# Recognition of a Bacterial DUF190 Domain-Containing Protein by a Nanobody

Target, a DUF190 domain-containing protein from bacteria: MKSIDVVMVRVYITEASHLLDKVVNYLTKEVKIRGFSVFRAISGAGDSGKHSSFLLDLSLDLPLTIEFFDSKEKVEMALDYLSTIIKHEHIVFWDAKAND

Starting binder, a nanobody numbered sequentially along its chain: QVKLQQSGGGLVQPGGSLRLSCAASESVSSGYRRGWYRQAPGNQRELVATIIGDEFTRYADSVKGRFTISRDNAKNTVYLQMNNLEPGDTAVYYCNLIEALGFDESVEYWGQGTQVTVSS

Folding the sequences together gives this model.
Amino acid sequence: MKSIDVVMVRVYITEASHLLDKVVNYLTKEVKIRGFSVFRAISGAGDSGKHSSFLLDLSLDLPLTIEFFDSKEKVEMALDYLSTIIKHEHIVFWDAKAND
Amino acid sequence: QVKLQQSGGGLVQPGGSLRLSCAASESVSSGYRRGWYRQAPGNQRELVATIIGDEFTRYADSVKGRFTISRDNAKNTVYLQMNNLEPGDTAVYYCNLIEALGFDESVEYWGQGTQVTVSS
Repeated sequence: MKSIDVVMVRVYITEASHLLDKVVNYLTKEVKIRGFSVFRAISGAGDSGKHSSFLLDLSLDLPLTIEFFDSKEKVEMALDYLSTIIKHEHIVFWDAKAND
Repeated sequence: QVKLQQSGGGLVQPGGSLRLSCAASESVSSGYRRGWYRQAPGNQRELVATIIGDEFTRYADSVKGRFTISRDNAKNTVYLQMNNLEPGDTAVYYCNLIEALGFDESVEYWGQGTQVTVSS
């Protein structure tokens, strides 16, 4: 079994930012990444406050995480755009291995 | 409030090299997108290179393999090493820094411009 080098990326946004569709469209239509997932947090906290869906908070601040991985080249293309619209501390990435 | 100070341009013969510098007036996150653009007379400003963090770089096709963007975080400075220069590289070079604010908003900071002239 051969492994390949990839870069994993997580982007943390909220529903109130209205960035989900814009990010997903860029990743799928322009970068053409191999895949992505969107996670909705049950609870969270950050620089602007605490967020929780468990308390039936109807705030548009509900945390969302967009996760994807691909080759370094595609991740570079993705980050080149995403860094212009998403705060830098809300983008996390790391090197990983994936099965070929 | 962030000011970008450029240096390193000038006149060079074809095949020569120059190194441009762009120093930020204060410490900035390596996660901000920093880059170089250029504008020749009569043309629109075009992207040359960008860097995010220490390792995510992109280049215009016309300079790939000849130009290298890099950074020195201790000096809050990004560099553009330009090798094998051609007359078509003659332009005013501008560095920039983009601070994304979230909500699809950003602040762009631009350097003052540095003339690069490649002539025989």

The structures and binding effects described here are all computed predictions; none has been measured.

Step 1. It is through S29L + A100Q that the binder is modified, and its predicted affinity for the target falls sharply. In the starting design, S29 in CDR1 hydrogen-bonds to the target's H88, while A100 in CDR3 rests against T84, I85 and I86. The modelled variant settles into no reliable placement. Leucine cannot replace the serine's hydrogen bond, and glutamine may be too large and polar for A100's position, but the pair leaves the blame undivided. The start remains the running best.

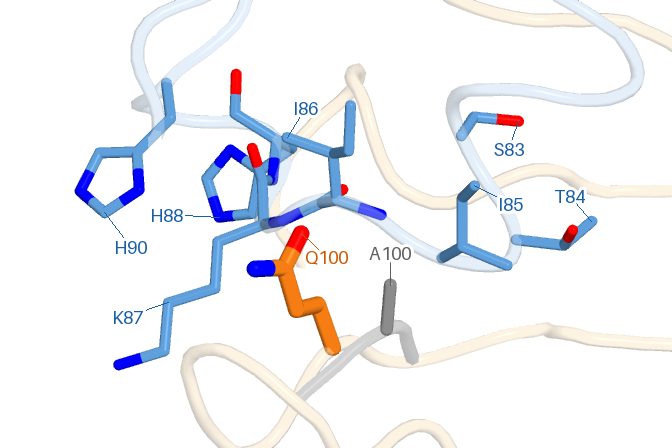
Binder mutation A100Q laid onto the earlier pose, with the old side chain gray, the new one orange and target residues including T84, I85 and I86 blue. Throughout, dashed lines are the polar contacts of just the one model drawn; the text counts only contacts that most of the models share.

Step 2. Think of I52V as a downgrade to binding, and a large one by prediction. I52 sits in CDR2, against the target's L79 and S83. Valine is also greasy but one carbon shorter, so lost reach is a plausible cause. The modelled complex has no dependable pose in which to check this, and I52 stays.

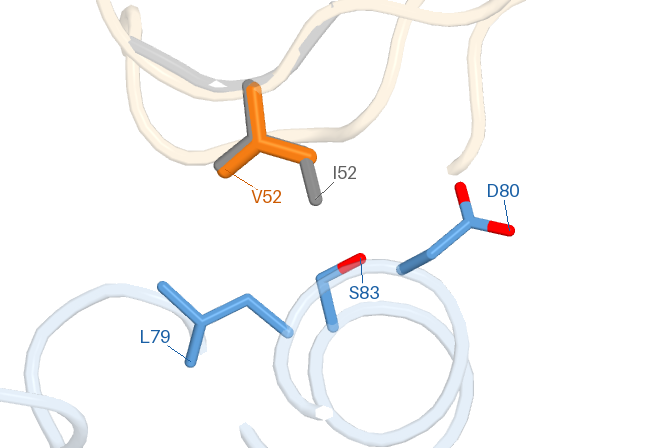
Binder mutation I52V laid onto the earlier pose, near target residues L79, D80 and S83.

Step 3. If the binder undergoes I52L + R58L, its complex with the target is predicted to form far less readily. I52 lies against L79 and S83; R58, also in CDR2, touches E76, M77 and D80 and forms a salt bridge with D80. Leucine at 58 has no charge to offer D80, which probably hurts, though the effect of I52L cannot be separated from it. Neither mutation is kept.

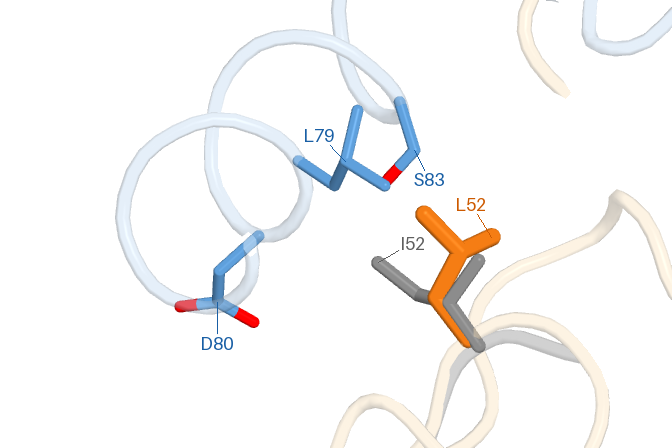
Binder mutation I52L laid onto the earlier pose, near target residues L79, D80 and S83.

Step 4. Incorporating L101D is predicted to reduce affinity greatly. L101, in CDR3, only grazes the target's K87. An acid beside a lysine might be expected to help, so the old contacts do not explain the result, and the variant's uncertain pose supplies no new ones. L101 is retained.

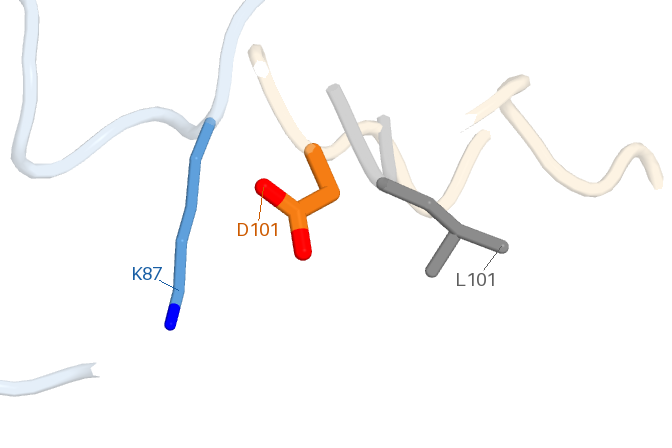
Binder mutation L101D beside target residue K87.

Step 5. Binding by the S30R + G31I variant is predicted to trail that of the running best by a wide margin. Both positions are in CDR1: S30 makes no lasting contact with the target, and G31 brushes S83 and H88. Two small residues become two bulky ones, and crowding is a reasonable suspicion. Without a trustworthy pose, it remains a suspicion, and the running best is unchanged.

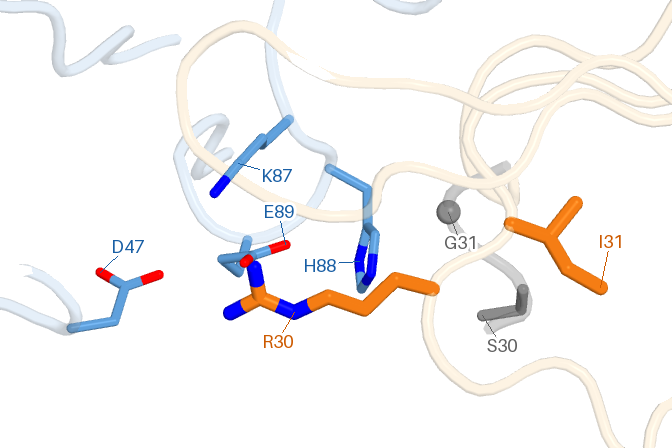
Binder mutations S30R and G31I laid onto the earlier pose, near target residues D47, K87, H88 and E89.

Step 6. It is through G102S that the binder is modified, and its predicted affinity for the target falls. G102 is a CDR3 glycine lying lightly beside the target's I85 and K87. Even serine's small side chain is unwelcome here, perhaps because the loop relies on glycine's flexibility. The variant's placement is too uncertain to show what changes, and G102 stays.

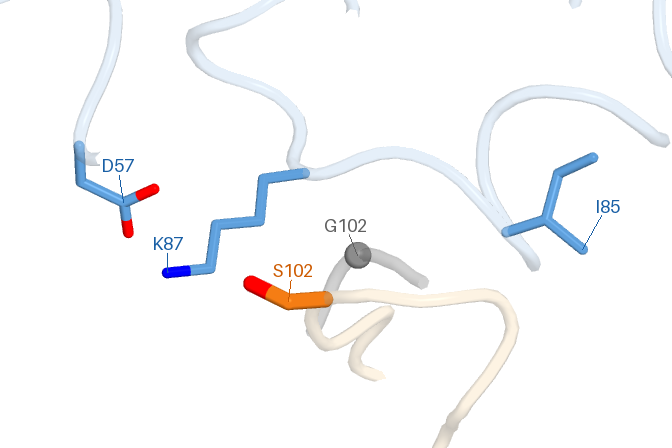
Binder mutation G102S near target residues D57, I85 and K87.

Step 7. Think of S29D + L101E as a downgrade to binding, according to the prediction. S29 holds H88 by a hydrogen bond, and L101 has only slight contact with K87. Both new residues are acids placed near potentially basic partners, yet no convincing pose emerges. Simple charge attraction therefore does not account for the result, and the two mutations are not separated. Neither is adopted.

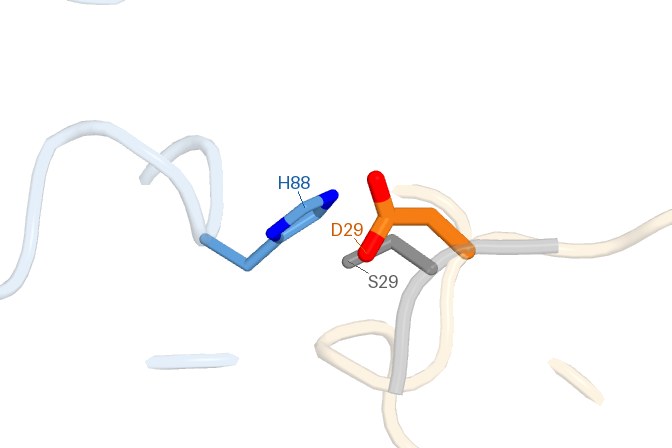
Binder mutation S29D beside target residue H88.

Step 8. If the binder undergoes S29Q + G102T, its complex with the target is predicted to form less readily. Glutamine can hydrogen-bond, as serine does with H88, but it is longer. Threonine adds bulk where G102 passes close to I85 and K87. Either increase in size could disturb the fit; the model, lacking a firm pose, cannot say which. The starting design is still the running best.

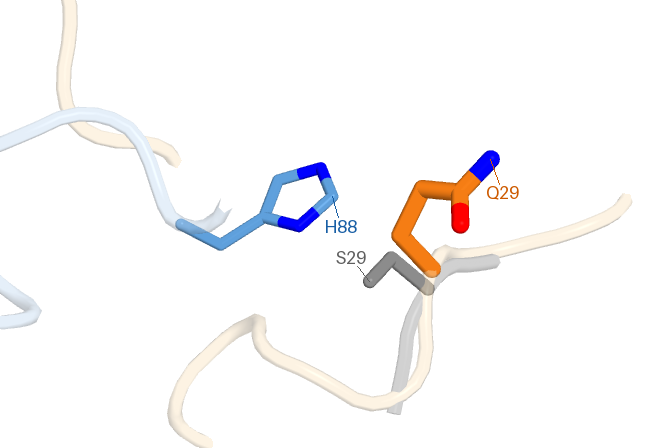
Binder mutation S29Q beside target residue H88.

Step 9. Incorporating I52Y is predicted to boost affinity. I52 touches L79 and S83; Y52 keeps both contacts and adds I91 and F93, two hydrophobic residues on the target's strands. The larger aromatic side chain probably gains by covering more of this greasy surface. Y52 is carried forward in the new running best.

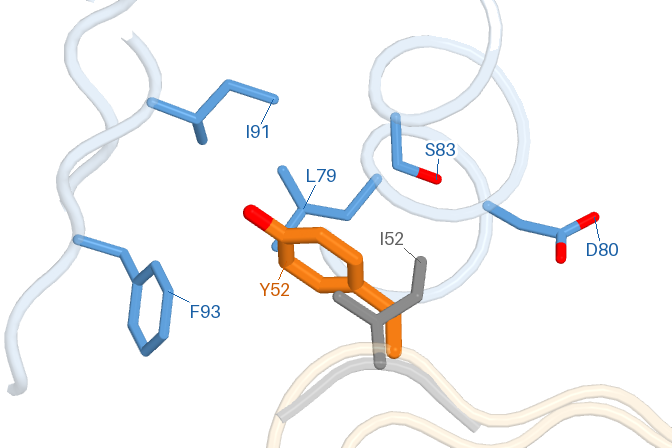
Binder mutation I52Y among target residues L79, D80, S83, I91 and F93.

Step 10. Binding by the R58V variant is predicted to trail that of the running best by a wide margin. R58 lies along E76, M77 and D80 and pairs its positive charge with D80. Valine is short and uncharged, so it cannot form that salt bridge, the likeliest reason for the loss. No reliable pose replaces the old one, and R58 is kept.

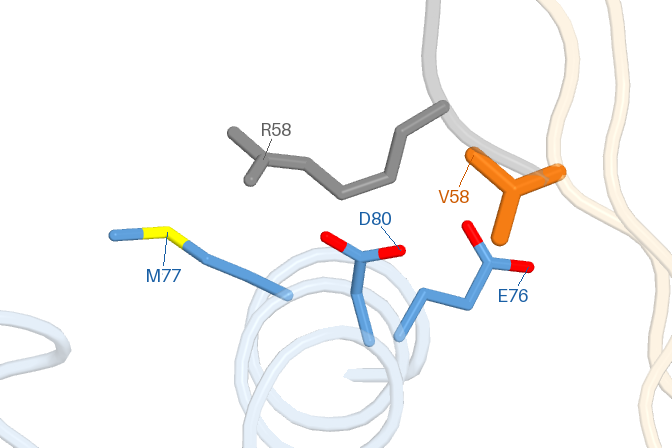
Binder mutation R58V near target residues E76, M77 and D80.

Step 11. It is through R33H that the binder is modified, and its predicted affinity for the target falls sharply. R33, in CDR1, forms a salt bridge with D80, hydrogen-bonds to that residue's backbone and touches T84. Histidine is shorter and often uncharged, and so probably a weaker partner for the aspartate. The variant finds no settled placement, and R33 remains.

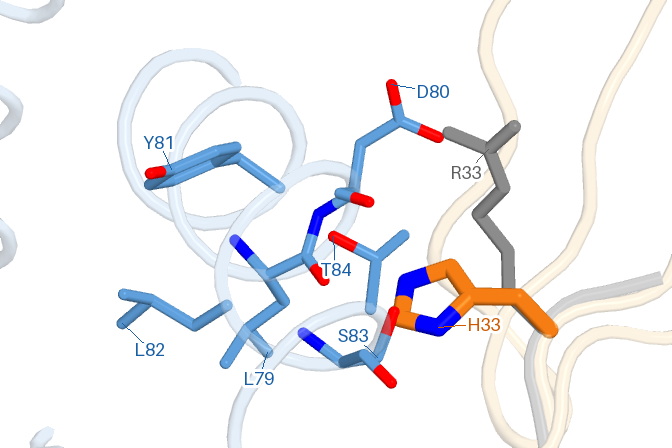
Binder mutation R33H laid onto the earlier pose, near target residues L79 to T84.

Step 12. Think of G31L + Y52I as a downgrade to binding, and a severe one by prediction. Y52I restores the starting residue, giving up the aromatic ring that lies against L79, S83, I91 and F93. G31L puts a bulky side chain where glycine only skims S83 and H88. Both changes could contribute, but no clear pose apportions the loss. The running best keeps G31 and Y52.

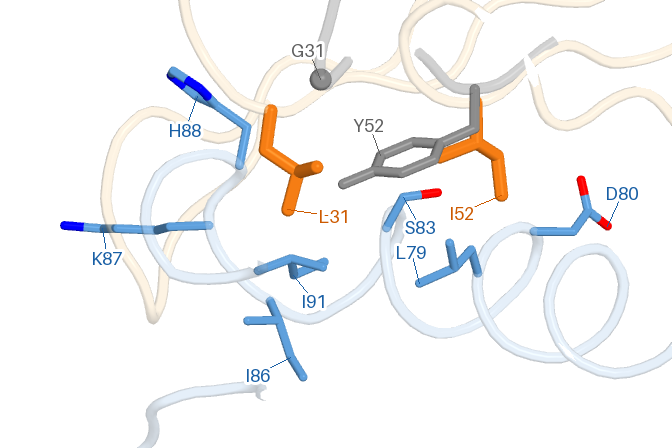
Binder mutations G31L and Y52I laid onto the earlier pose, near target residues including L79, S83, H88 and I91.

Step 13. If the binder undergoes R58K + D104P, its complex with the target is predicted to form less readily. This time the pose is clear enough to read. K58 retains the salt bridge with D80 but loses contact with E76 and M77. P104 loses D104's salt bridge with K22 and its contact with L19, while neighbouring F103 shifts from A16 and S17 to K22. Proline has no charge to offer K22, a likely part of the cost. Neither mutation is retained.

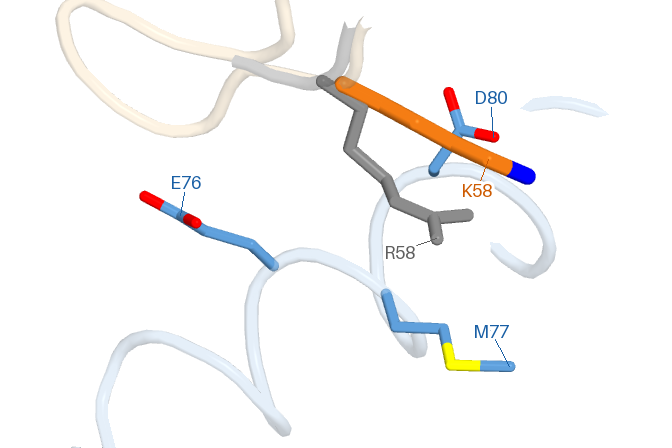
Binder mutation R58K near target residues E76, M77 and D80.

Step 14. Incorporating Y52N + F56M is predicted to reduce affinity greatly. Y52 covers L79, S83, I91 and F93; F56, also in CDR2, reaches V7, K72, E76, L79 and F93. The pair removes two aromatic rings from a largely hydrophobic patch, a plausible cause of the loss. The contributions remain tangled, the new pose is unreliable, and both aromatics stay.

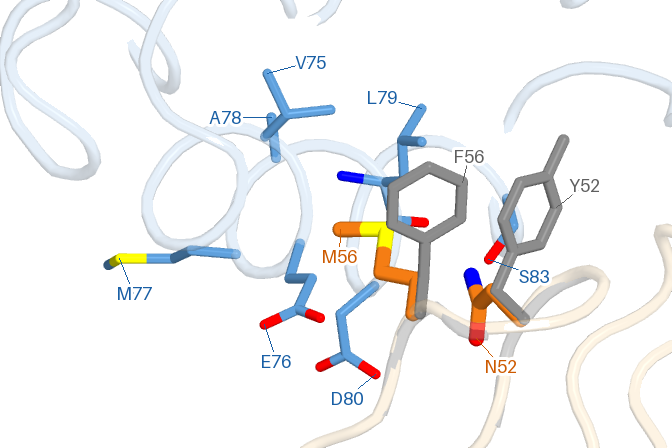
Binder mutations Y52N and F56M laid onto the earlier pose, near target residues V75 to D80 and S83.

Step 15. Binding by the G31S + F56L variant is predicted to trail that of the running best by a wide margin. Leucine is greasy but smaller than phenylalanine and lacks its ring, so it probably fills the space among V7, K72, E76, L79 and F93 less well. G31S adds a small side chain near S83 and H88, and its share is unknown. With no dependable pose, the running best stands.

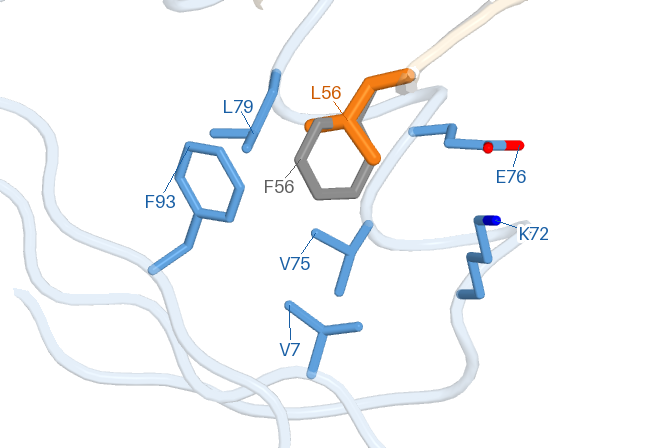
Binder mutation F56L near target residues V7, K72, V75, E76, L79 and F93.

Step 16. It is through E55S + F103D that the binder is modified, and its predicted affinity for the target rises. In CDR2, S55 exchanges E55's salt bridge with K72 for a hydrogen bond. In CDR3, D103 keeps F103's contact with S17 but leaves A16. The backbone of T57 also gains a hydrogen bond to E76. That gain may help, but the contacts do not fully explain the improvement or divide it between the mutations. S55 and D103 join Y52 in the running best.

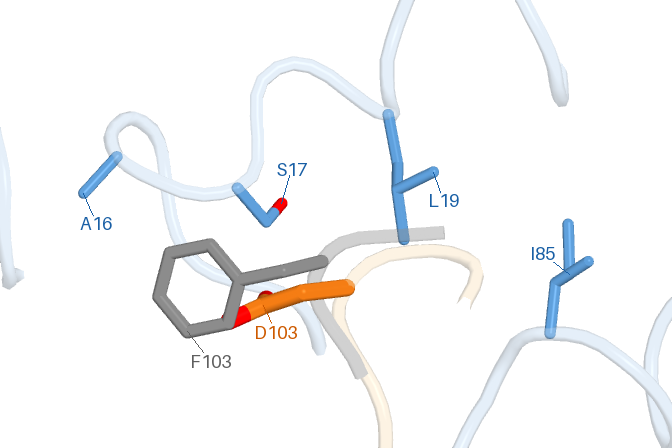
Binder mutation F103D near target residues A16, S17, L19 and I85.

Step 17. Think of T50H + S106N as an upgrade to binding, as predicted. T50, in CDR2, hydrogen-bonds to D80; H50 keeps that bond and adds contact across the same residue. In CDR3, S106 just meets T84, whereas N106's side chain hydrogen-bonds to T84's backbone. F56 also gains contact with V75. The larger polar side chains probably make fuller use of their neighbours, though their separate shares are unknown. Both are carried forward.

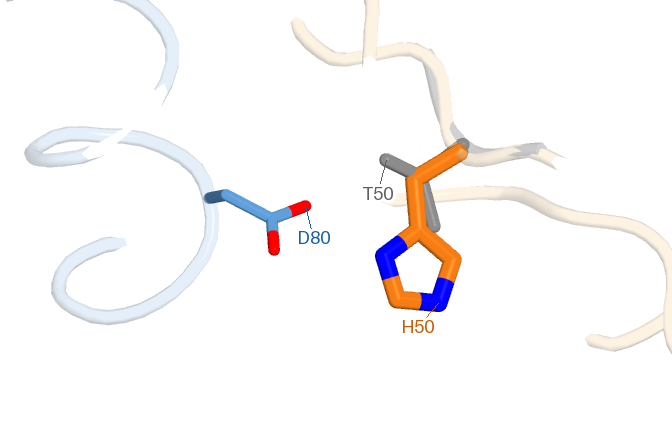
Binder mutation T50H beside target residue D80.

Step 18. If the binder undergoes H50T + S55E, its complex with the target is predicted to form less readily. Both positions return to their starting residues. T50 keeps the hydrogen bond to D80 but loses the broader contact, while E55 regains a salt bridge with K72 in place of S55's hydrogen bond. The restored charge pair does not offset the overall loss, and the smaller threonine may contribute to it. H50 and S55 remain.

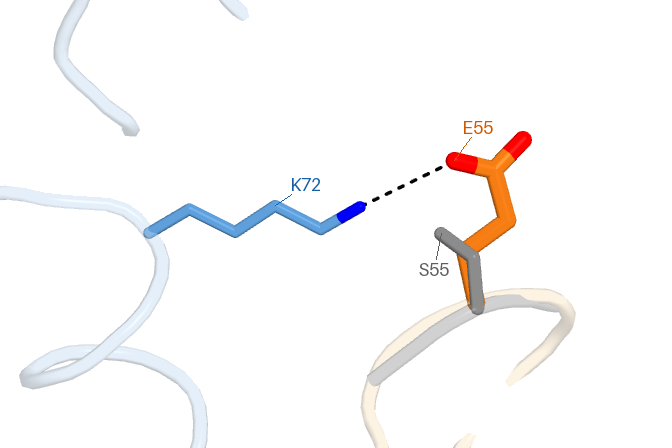
Binder mutation S55E beside target residue K72.

Step 19. Incorporating R33N + G102H is predicted to reduce affinity greatly. N33 hydrogen-bonds to D80, its backbone and S83, but being uncharged it loses R33's salt bridge, a probable cause of harm. H102 still only skims K87, and D104 loses a backbone-to-backbone hydrogen bond with I85. The two mutations are not separated, and neither is adopted.

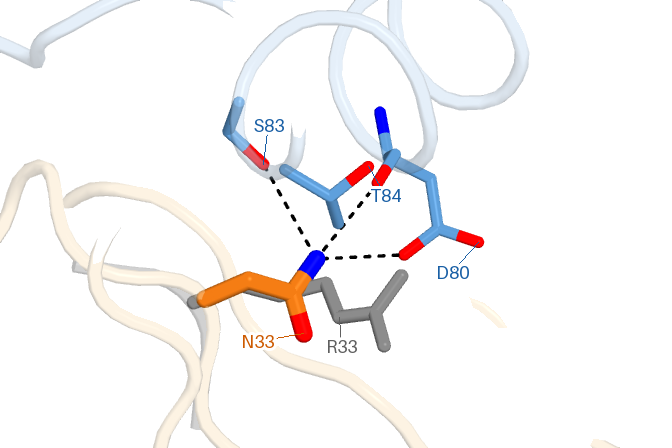
Binder mutation R33N near target residues D80, S83 and T84.

The overall best is therefore the design from step 17, carrying T50H, I52Y, E55S, F103D and S106N. It is predicted to bind far better than the start, with moderate confidence in its modelled interface.

Final binder: QVKLQQSGGGLVQPGGSLRLSCAASESVSSGYRRGWYRQAPGNQRELVAHIYGDSFTRYADSVKGRFTISRDNAKNTVYLQMNNLEPGDTAVYYCNLIEALGDDENVEYWGQGTQVTVSS

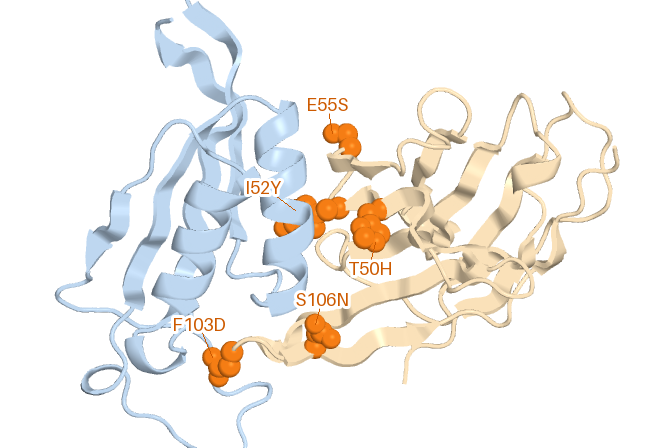
The whole final complex, with the target pale blue, the binder pale orange and the side chains that differ from the start shown as orange spheres.

What this target wants from a binder, as far as the predictions show, is a positively charged and aromatic surface centred on its D80 and the neighbouring greasy patch. At D80, they favor arginine at positions 33 and 58. R33H and R58V each fail alone, and lysine at 58, tested only beside D104P, does not rescue binding despite keeping its salt bridge. Histidine at 50 adds contact with D80, though its benefit is seen only in company.

Around L79, I91 and F93, the predictions favor broad aromatic side chains. Tyrosine at 52 is the clearest lesson, since it improves binding alone while valine there weakens it. Phenylalanine at 56 looks equally worth keeping, although its replacements were tried only in pairs.

At the edges, small polar serines suit positions 29 and 55, facing H88 and K72, with the evidence again coming from pairs. An acid at 104 can pair with K22, and asparagine at 106 can reach T84's backbone. Aspartate at 103 belongs to an improved pair, but its own value is unproven.

The predictions advise against adding a side chain at G102, where serine alone is harmful, and urge caution about bulk at G31. L101 is best left alone, even though its slight contact with K87 does not explain why. More generally, a plausible new charge pair is no guarantee of better predicted binding.